# Fitting a minibinder to a RidA family protein

How can a binder cover greasy side chains that sit among charged ones? This site on a RidA family protein from Actinomycetes mixes valine, alanine and leucine with several acids and an arginine, spread over helices and loops. Burying nonpolar surface is generally favorable, but stripping water from a charge has a cost.

Target sequence: MSSVQINGPRDGHTRSATVSPGSLVFTAGAAPIDADGATVAPGNVREQAVQCMKNLEAALVESGATLRDVAKITVFVAEHLQADLVVAWDAVTEAFGDHKPAGSLLGVSVLAYDEQLVEIEAVAAIRG

Starting 64-residue minibinder: MLEIEENERFILIRFSRGDKEIIAVIDKKGEIWTLYIYYKDGSYEIFRGNLEELLRTTVEAMLQ

Computed backbone of the complex, before any changes:
């Protein structure tokens, strides 16, 4: 049973989510790194977004949460085309399936790791 | 698989068949629209034209 209530969506977009009393999980930004700590798929926004979601999910599981517990997601894309944002978001929504947390999708000038094009962070809520 | 989504600004076309995957993003800004075709390896191509031309180009990419 989820502590997160998704409010909407309206017009295809979730504007807010409400959490019940319990524990909040704040993830660090998930970078698109593999088990060896190397950035995957240089130049490939979509594949990097896929890897970020895998790493995000792993971080949530370590804290006792799942992707369905996510109330808010924030996606950063270090590219210059709005089409790159659309492509990154496609990977994010695919990973969530029918769960639609409130989300922000932002272009940024640079991210912290070499070849890094995508970073994703989340706030989730669990019952404890 | 072929899925199409659209809003006021973009048309998003997702296509996959076997090992072939493409994502086409058509930006409807201005009188001449722009198509971005993203391939599985992360490369992309850019085309400009009207809707008919861009859809034809997208279908051609699906068939390659």
């Amino acid at each position: 049973m989820s502590s997160v209530q998704i409010n909407g969506p309206r017009d295809g977009h979730t504007r807010s989510a409400t959490v019940s009393p319990g524990s909040l999980v704040f993830t660090a930004g998930a970078a698109p790194i593999d088990a060896d700590g190397a950035t995957v798929a240089p130049g490939n926004v979509r594949e990097q977004a896929v890897q970020c979601m895998k790493n995000l999910e792993a971080a949530l599981v370590e804290s006792g949460a799942t992707l369905r517990d996510v109330a808010k997601i924030t996606v950063f894309v270090a590219e210059h085309l709005q089409a790159d944002l659309v492509v990154a978001w496609d990977a994010v929504t695919e990973a969530f399936g029918d769960h639609k947390p409130a989300g922000s999708l932002l272009g940024v000038s640079v991210l912290a790791y070499d070849e890094q094009l995508v970073e994703i962070e989340a706030v989730a809520a669990i019952r404890g | 698989m072929l899925e199409i989504e659209e809003n006021e600004r973009f048309i998003l076309i997702r296509f996959s068949r076997g090992d072939k995957e493409i994502i086409a993003v058509i930006d409807k800004k201005g009188e001449i629209w722009t198509l971005y075709i993203y391939y599985k390896d992360g490369s992309y191509e850019i085309f400009r034209g009207n809707l008919e031309e861009l859809l034809r180009t997208t279908v051609e990419a699906m068939l390659q």

All structures and binding outcomes here come from computation, and none has been measured. Each mutant carries one swap in the binder and is compared with the reference, the best design so far, beginning with the starting sequence.

## 1. Y38→R

Can arginine replace Y38, on the binder's fourth strand? The tyrosine lies against target A83 and V87 and hydrogen-bonds to both the backbone and side chain of target D84.

Computed binding goes down sharply, and the mutant has no reliable placement on the target. Arginine could pair with an acid, but probably cannot reproduce the ring's fit.

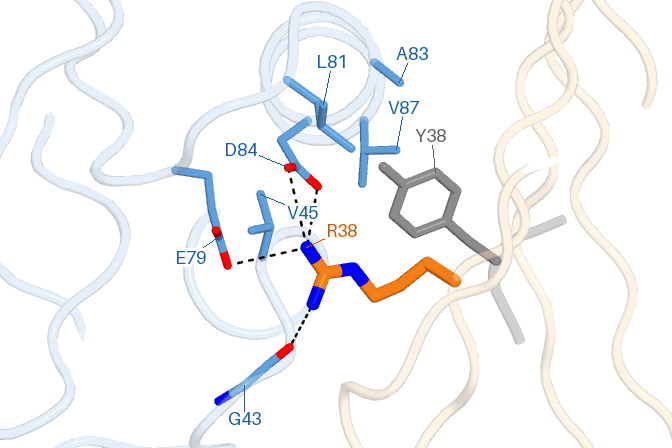
Y38→R, with the old side chain gray, the new one orange, and target residues including A83, D84 and V87 blue. Dashes in these pictures mark polar contacts in a single prediction; the discussion ignores those that don't recur across predictions.

## 2. E3→K

What does reversing a charge on the first strand do? Binder E3 has no lasting contact with the target.

The mutant is predicted to bind more tightly and becomes the reference. K3 forms a salt bridge with target D90, while binder F10 gains contact with target Q82 and binder I23 with target V87. A positive charge likely suits this acidic stretch of helix.

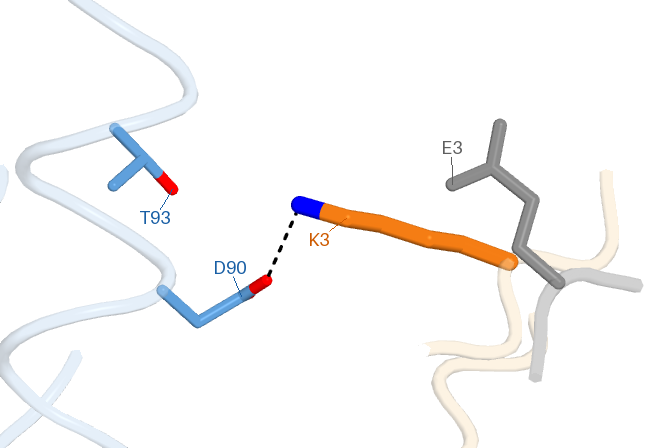
E3→K beside target D90 and T93.

## 3. F10→H

How does histidine compare with F10, whose ring extends from the binder's second strand to target Q82 and V86?

The swap is predicted to be harmful. H10 keeps only the V86 contact, and binder L12 loses touch with that valine. A smaller, more polar ring probably covers the patch less well.

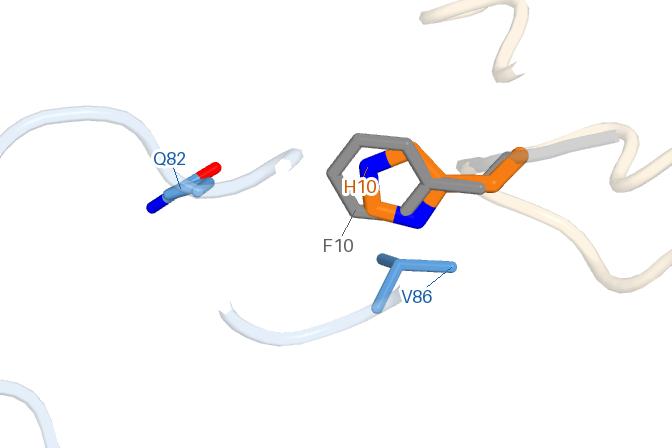
F10→H with target Q82 and V86.

## 4. L12→I

Does it matter where a side chain branches? Binder L12, on the second strand, rests against target V86 and D90.

With isoleucine, computed binding goes down. I12 touches only V86. Binder I23 picks up target D90, and binder E21 no longer sits near the like charge of target E47, but binder K3 loses its salt bridge and F10 its contact with target Q82. Branching nearer the backbone may shift how the sheet sits.

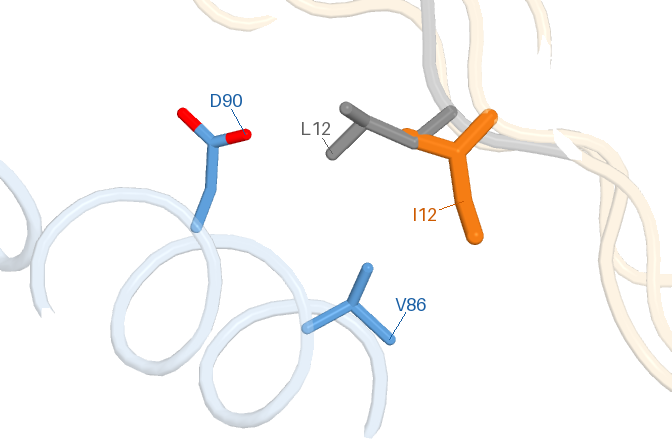
L12→I against target V86 and D90.

## 5. R9→S

What if serine replaces R9, a binder loop residue that hydrogen-bonds to target Q82?

This mutant is predicted to bind more weakly. S9 finds no steady partner, and the contacts of binder K3 with target D90 and binder F10 with target Q82 also go. Serine is probably too short to make the hydrogen bond.

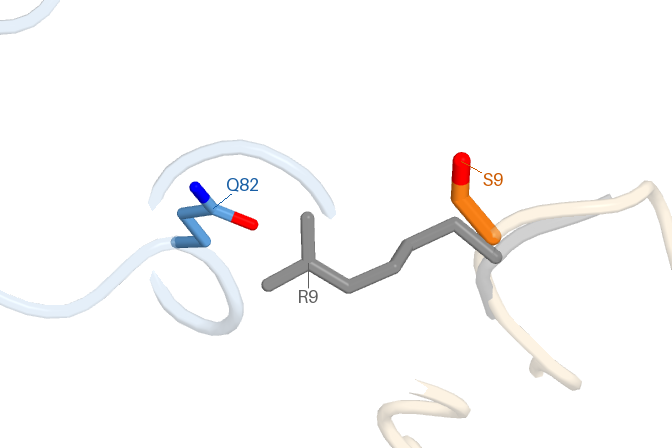
R9→S near target Q82.

## 6. D41→R

How does an acid-to-base swap fare at binder D41, a loop residue that only grazes target N44?

Computed binding drops. R41 merely brushes target P42, and binder F10 loses contact with target Q82. The new charge gains no acidic partner, though these faint loop contacts do not clearly explain the decline.

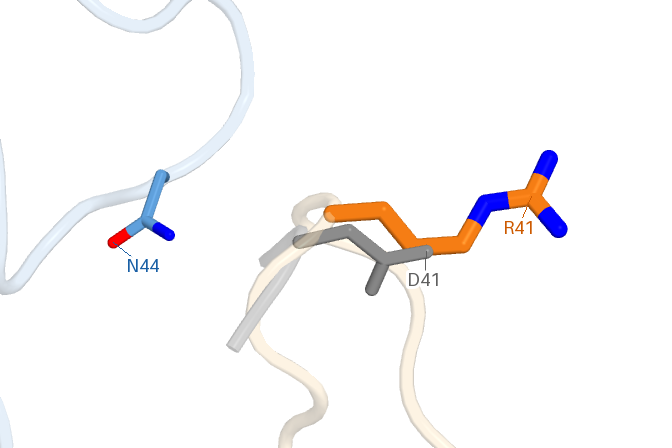
D41→R beside target N44.

## 7. R9→T

Can threonine stand in for binder R9, with its hydrogen bond from the loop to target Q82?

The change is predicted to be harmful. T9 makes no lasting contact, and nothing else is lost. Together with the serine mutant, this suggests that arginine's reach matters in itself.

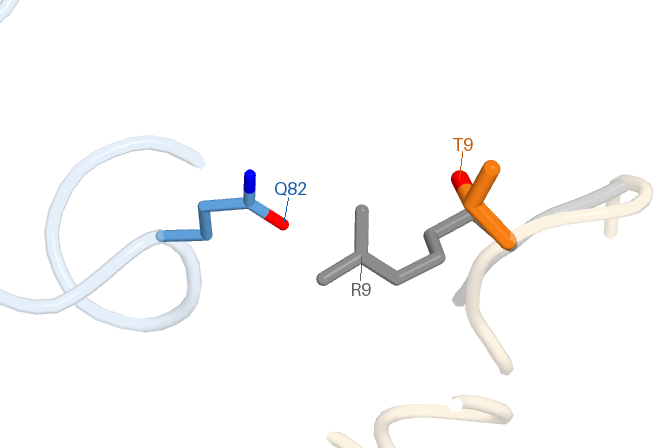
R9→T with target Q82.

## 8. L12→H

What happens when a polar ring replaces binder L12 against target V86 and D90?

Computed binding falls steeply, and no trustworthy bound arrangement emerges. Histidine could in principle hydrogen-bond to the aspartate, but its shape and polarity likely suit the valine poorly.

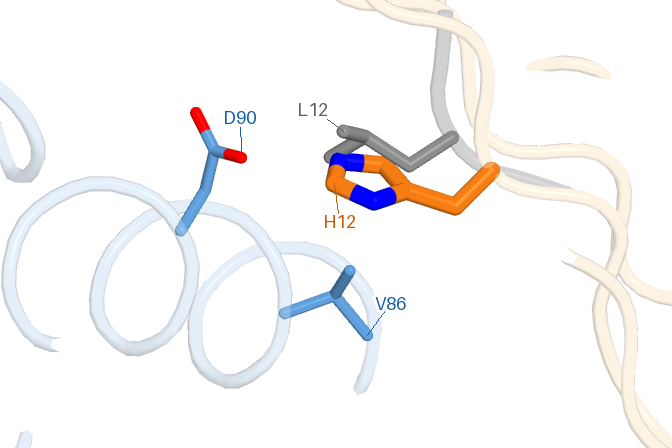
L12→H near target V86 and D90.

## 9. V25→L

What does one more carbon do at V25, where the binder's third strand meets target A83 and V86?

The leucine mutant is predicted to bind far more weakly, and its position on the target is uncertain. Both side chains are nonpolar, so crowding is the likely cause.

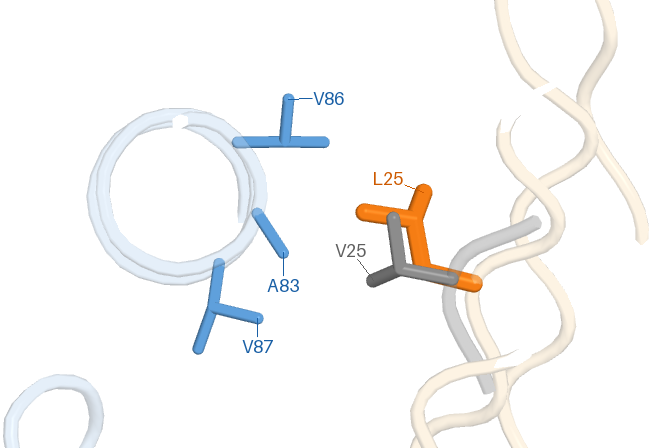
V25→L facing target A83, V86 and V87.

## 10. Y38→H

Can a different aromatic residue do the work of binder Y38, which touches target A83 and V87 and hydrogen-bonds to target D84?

Histidine is predicted to be very harmful, leaving no dependable model of the complex. Its shorter side chain probably cannot reach D84 while covering the nonpolar neighbors.

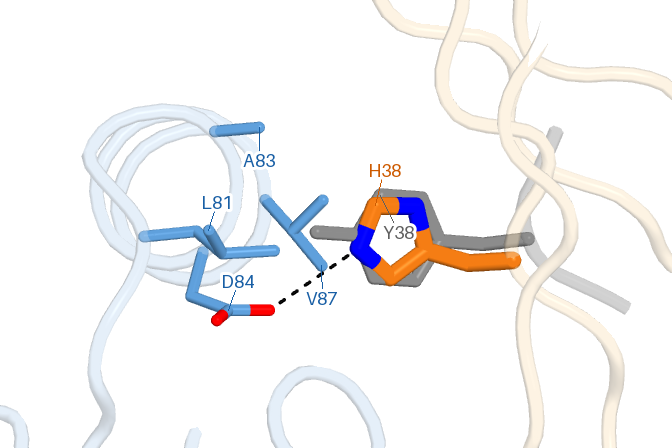
Y38→H among target L81, A83, D84 and V87.

## 11. L12→A

What comes of trimming binder L12, which lies on target V86 and D90, to a methyl group?

Computed binding goes far down, with no convincing docked structure. Alanine presumably leaves a gap. With the isoleucine and histidine results, this points to a need for leucine's size, shape and nonpolar character together.

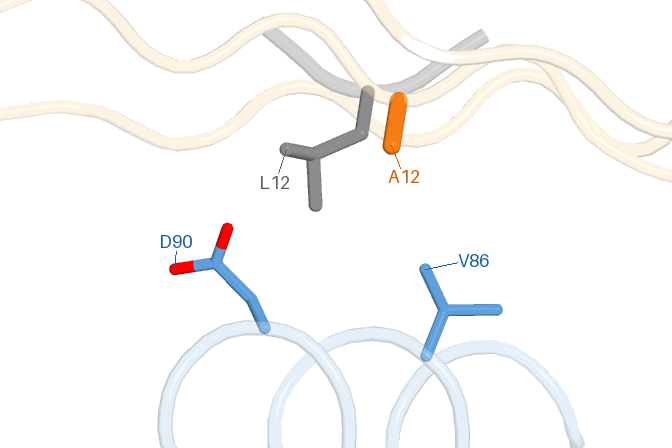
L12→A with target V86 and D90.

## 12. Y44→K

How does lysine fare on the fifth strand, where binder Y44 leans on target L81?

The swap is predicted to be helpful and joins K3 in the reference. K44 gives up the leucine contact for a salt bridge with target D84, and binder Y38 now also nestles against that aspartate. The charge pair appears to be worth more than the ring's contact.

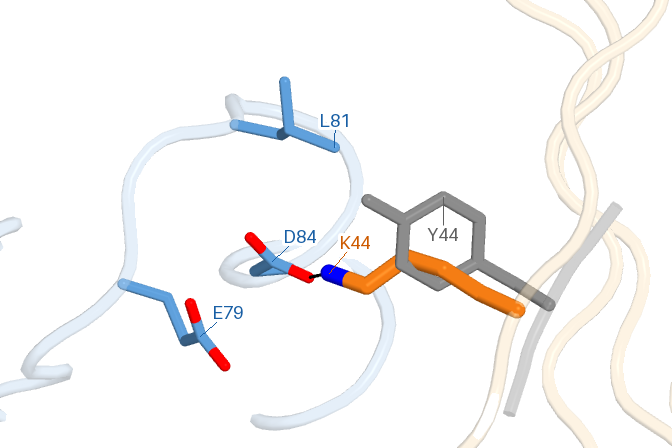
Y44→K near target E79, L81 and D84.

## 13. E5→K

What follows when lysine replaces binder E5, a first-strand acid close to the like charge of target D90?

Computed binding goes up, making this mutant the reference. K5 pairs with D90, and binder K3 switches from D90 to target E94. The gain likely comes from turning repulsion into attraction and giving each acid its own lysine.

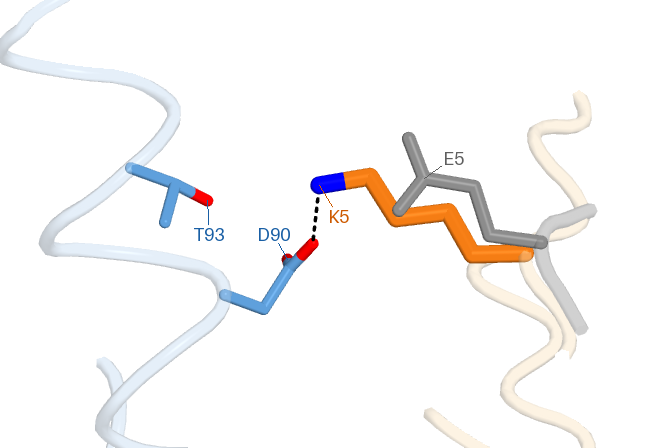
E5→K beside target D90 and T93.

## 14. I23→D

What does an acid do in place of I23, which reaches from the binder's third strand to target R46 and V87?

The mutant is predicted to bind more tightly and is carried forward as the reference. D23 keeps both contacts and adds a salt bridge with R46, although binder R14 loses its bridge to target D90. Matching the target arginine's charge seems to outweigh that loss.

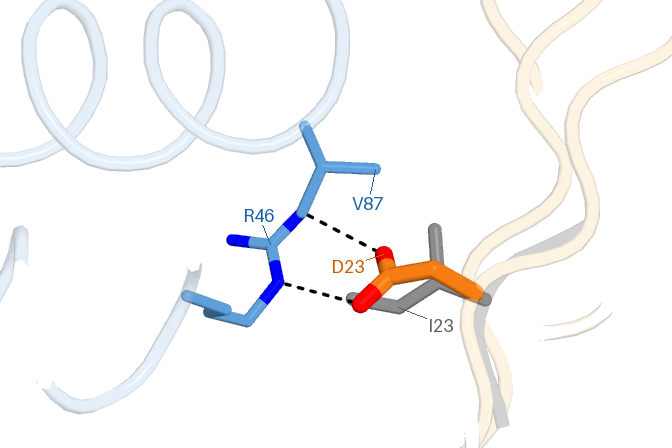
I23→D with target R46 and V87.

## 15. D23→E

Does the acid's length matter? Binder D23 touches target V87 and R46 and pairs with the arginine's charge.

Glutamate brings computed binding down. E23 retains those interactions but comes close to the negative charge of target D90. Binder R14 regains its bridge to D90, while binder F10 loses target Q82 and binder L12 loses target V86. The extra length probably adds repulsion and disturbs the nearby packing.

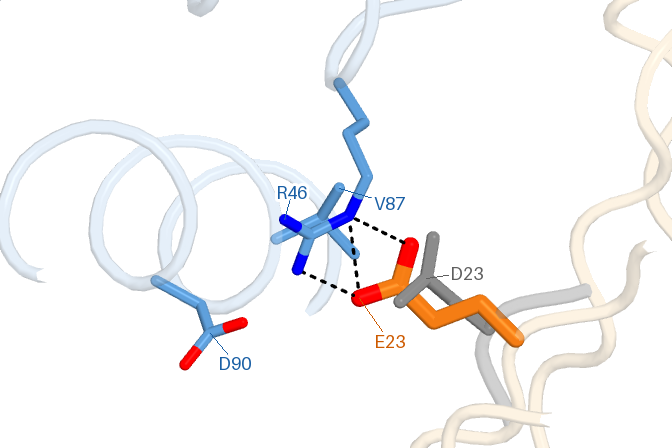
D23→E among target R46, V87 and D90.

## 16. K44→Y

What if tyrosine returns to binder position 44, where lysine now forms salt bridges with target E79 and D84?

The reversal is predicted to be strongly harmful, and the binder cannot be placed with confidence. Losing both charge pairs is the likely cause. Earlier references dock with tyrosine here, so the size of the penalty may depend on the intervening swaps.

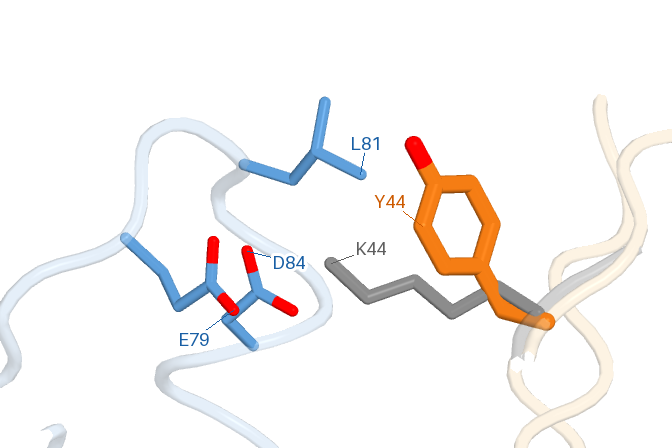
K44→Y, overlaid on the reference's pose, with target E79, L81 and D84.

## 17. K5→F

How does phenylalanine compare with binder K5, the salt-bridge partner of target D90?

This mutant is predicted to bind much more weakly, with no settled binding geometry. The ring cannot pair with the aspartate and may also screen it from water, so simply avoiding a negative charge here seems insufficient.

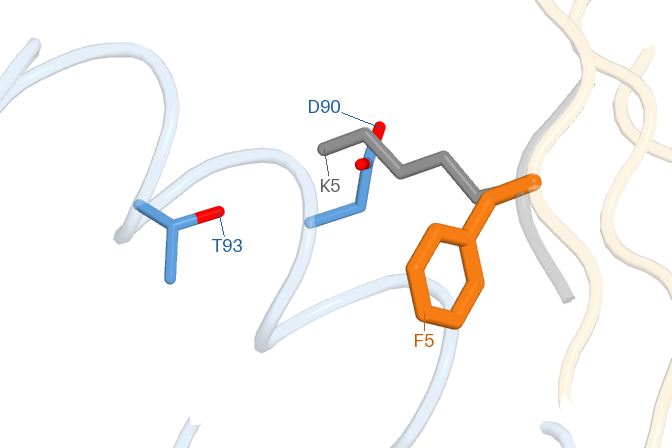
K5→F, overlaid on the reference's pose, with target D90 and T93.

## 18. Y38→K

Can lysine take over from binder Y38, which fits against target A83, D84 and V87 and hydrogen-bonds to D84?

Computed binding goes down a long way. K38 does form a salt bridge with D84, but the ring's packing and the bond to the target backbone are gone. As with arginine, charge alone apparently cannot replace them.

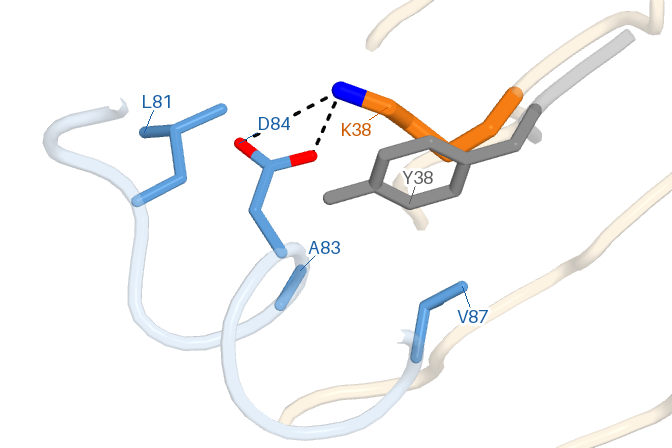
Y38→K among target L81, A83, D84 and V87.

## The final design

The best design overall is mutant 14, which combines E3→K, E5→K, I23→D and Y44→K. It is predicted to bind far more tightly than the start, and its interface is modelled with confidence.

Final sequence: MLKIKENERFILIRFSRGDKEIDAVIDKKGEIWTLYIYYKDGSKEIFRGNLEELLRTTVEAMLQ

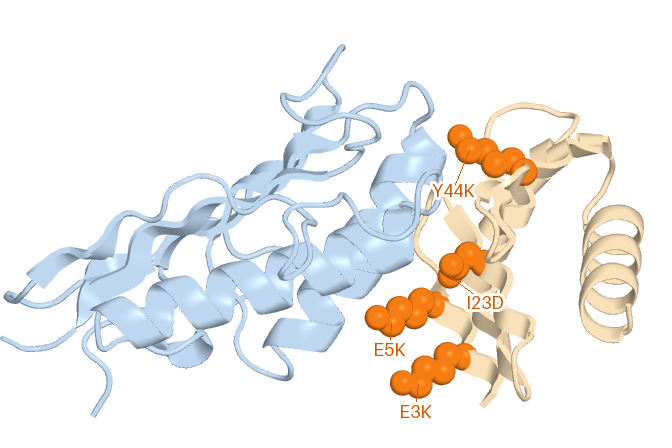
The whole final complex, with the target pale blue, the binder pale orange, and side chains that differ from the start as orange spheres.

## What does this target want from a binder?

The predictions favor a closely fitted center. On the binder, that means tyrosine at 38 to cover target A83 and V87 and hydrogen-bond to D84, with phenylalanine at 10, leucine at 12 and a compact valine at 25 around target V86. Binder Y36 lies on target L81 and A83, and the backbone of binder K40 bonds to target N44, though neither position is tested.

Around that center, they favor polar side chains of matching charge and length. Binder lysines at 3 and 5 meet target E94 and D90, respectively, and one at 44 meets target E79 and D84. A short aspartate at binder position 23 pairs with target R46, and a long arginine at 9 reaches target Q82.

The predictions argue against resizing the central side chains or making them more polar, placing binder acids near target D90, and adding positive charge where it finds no partner. Trading a ring for a salt bridge depends on position: the same tyrosine-to-lysine swap, reaching the same target D84, is predicted to be helpful at binder position 44 and very harmful at 38.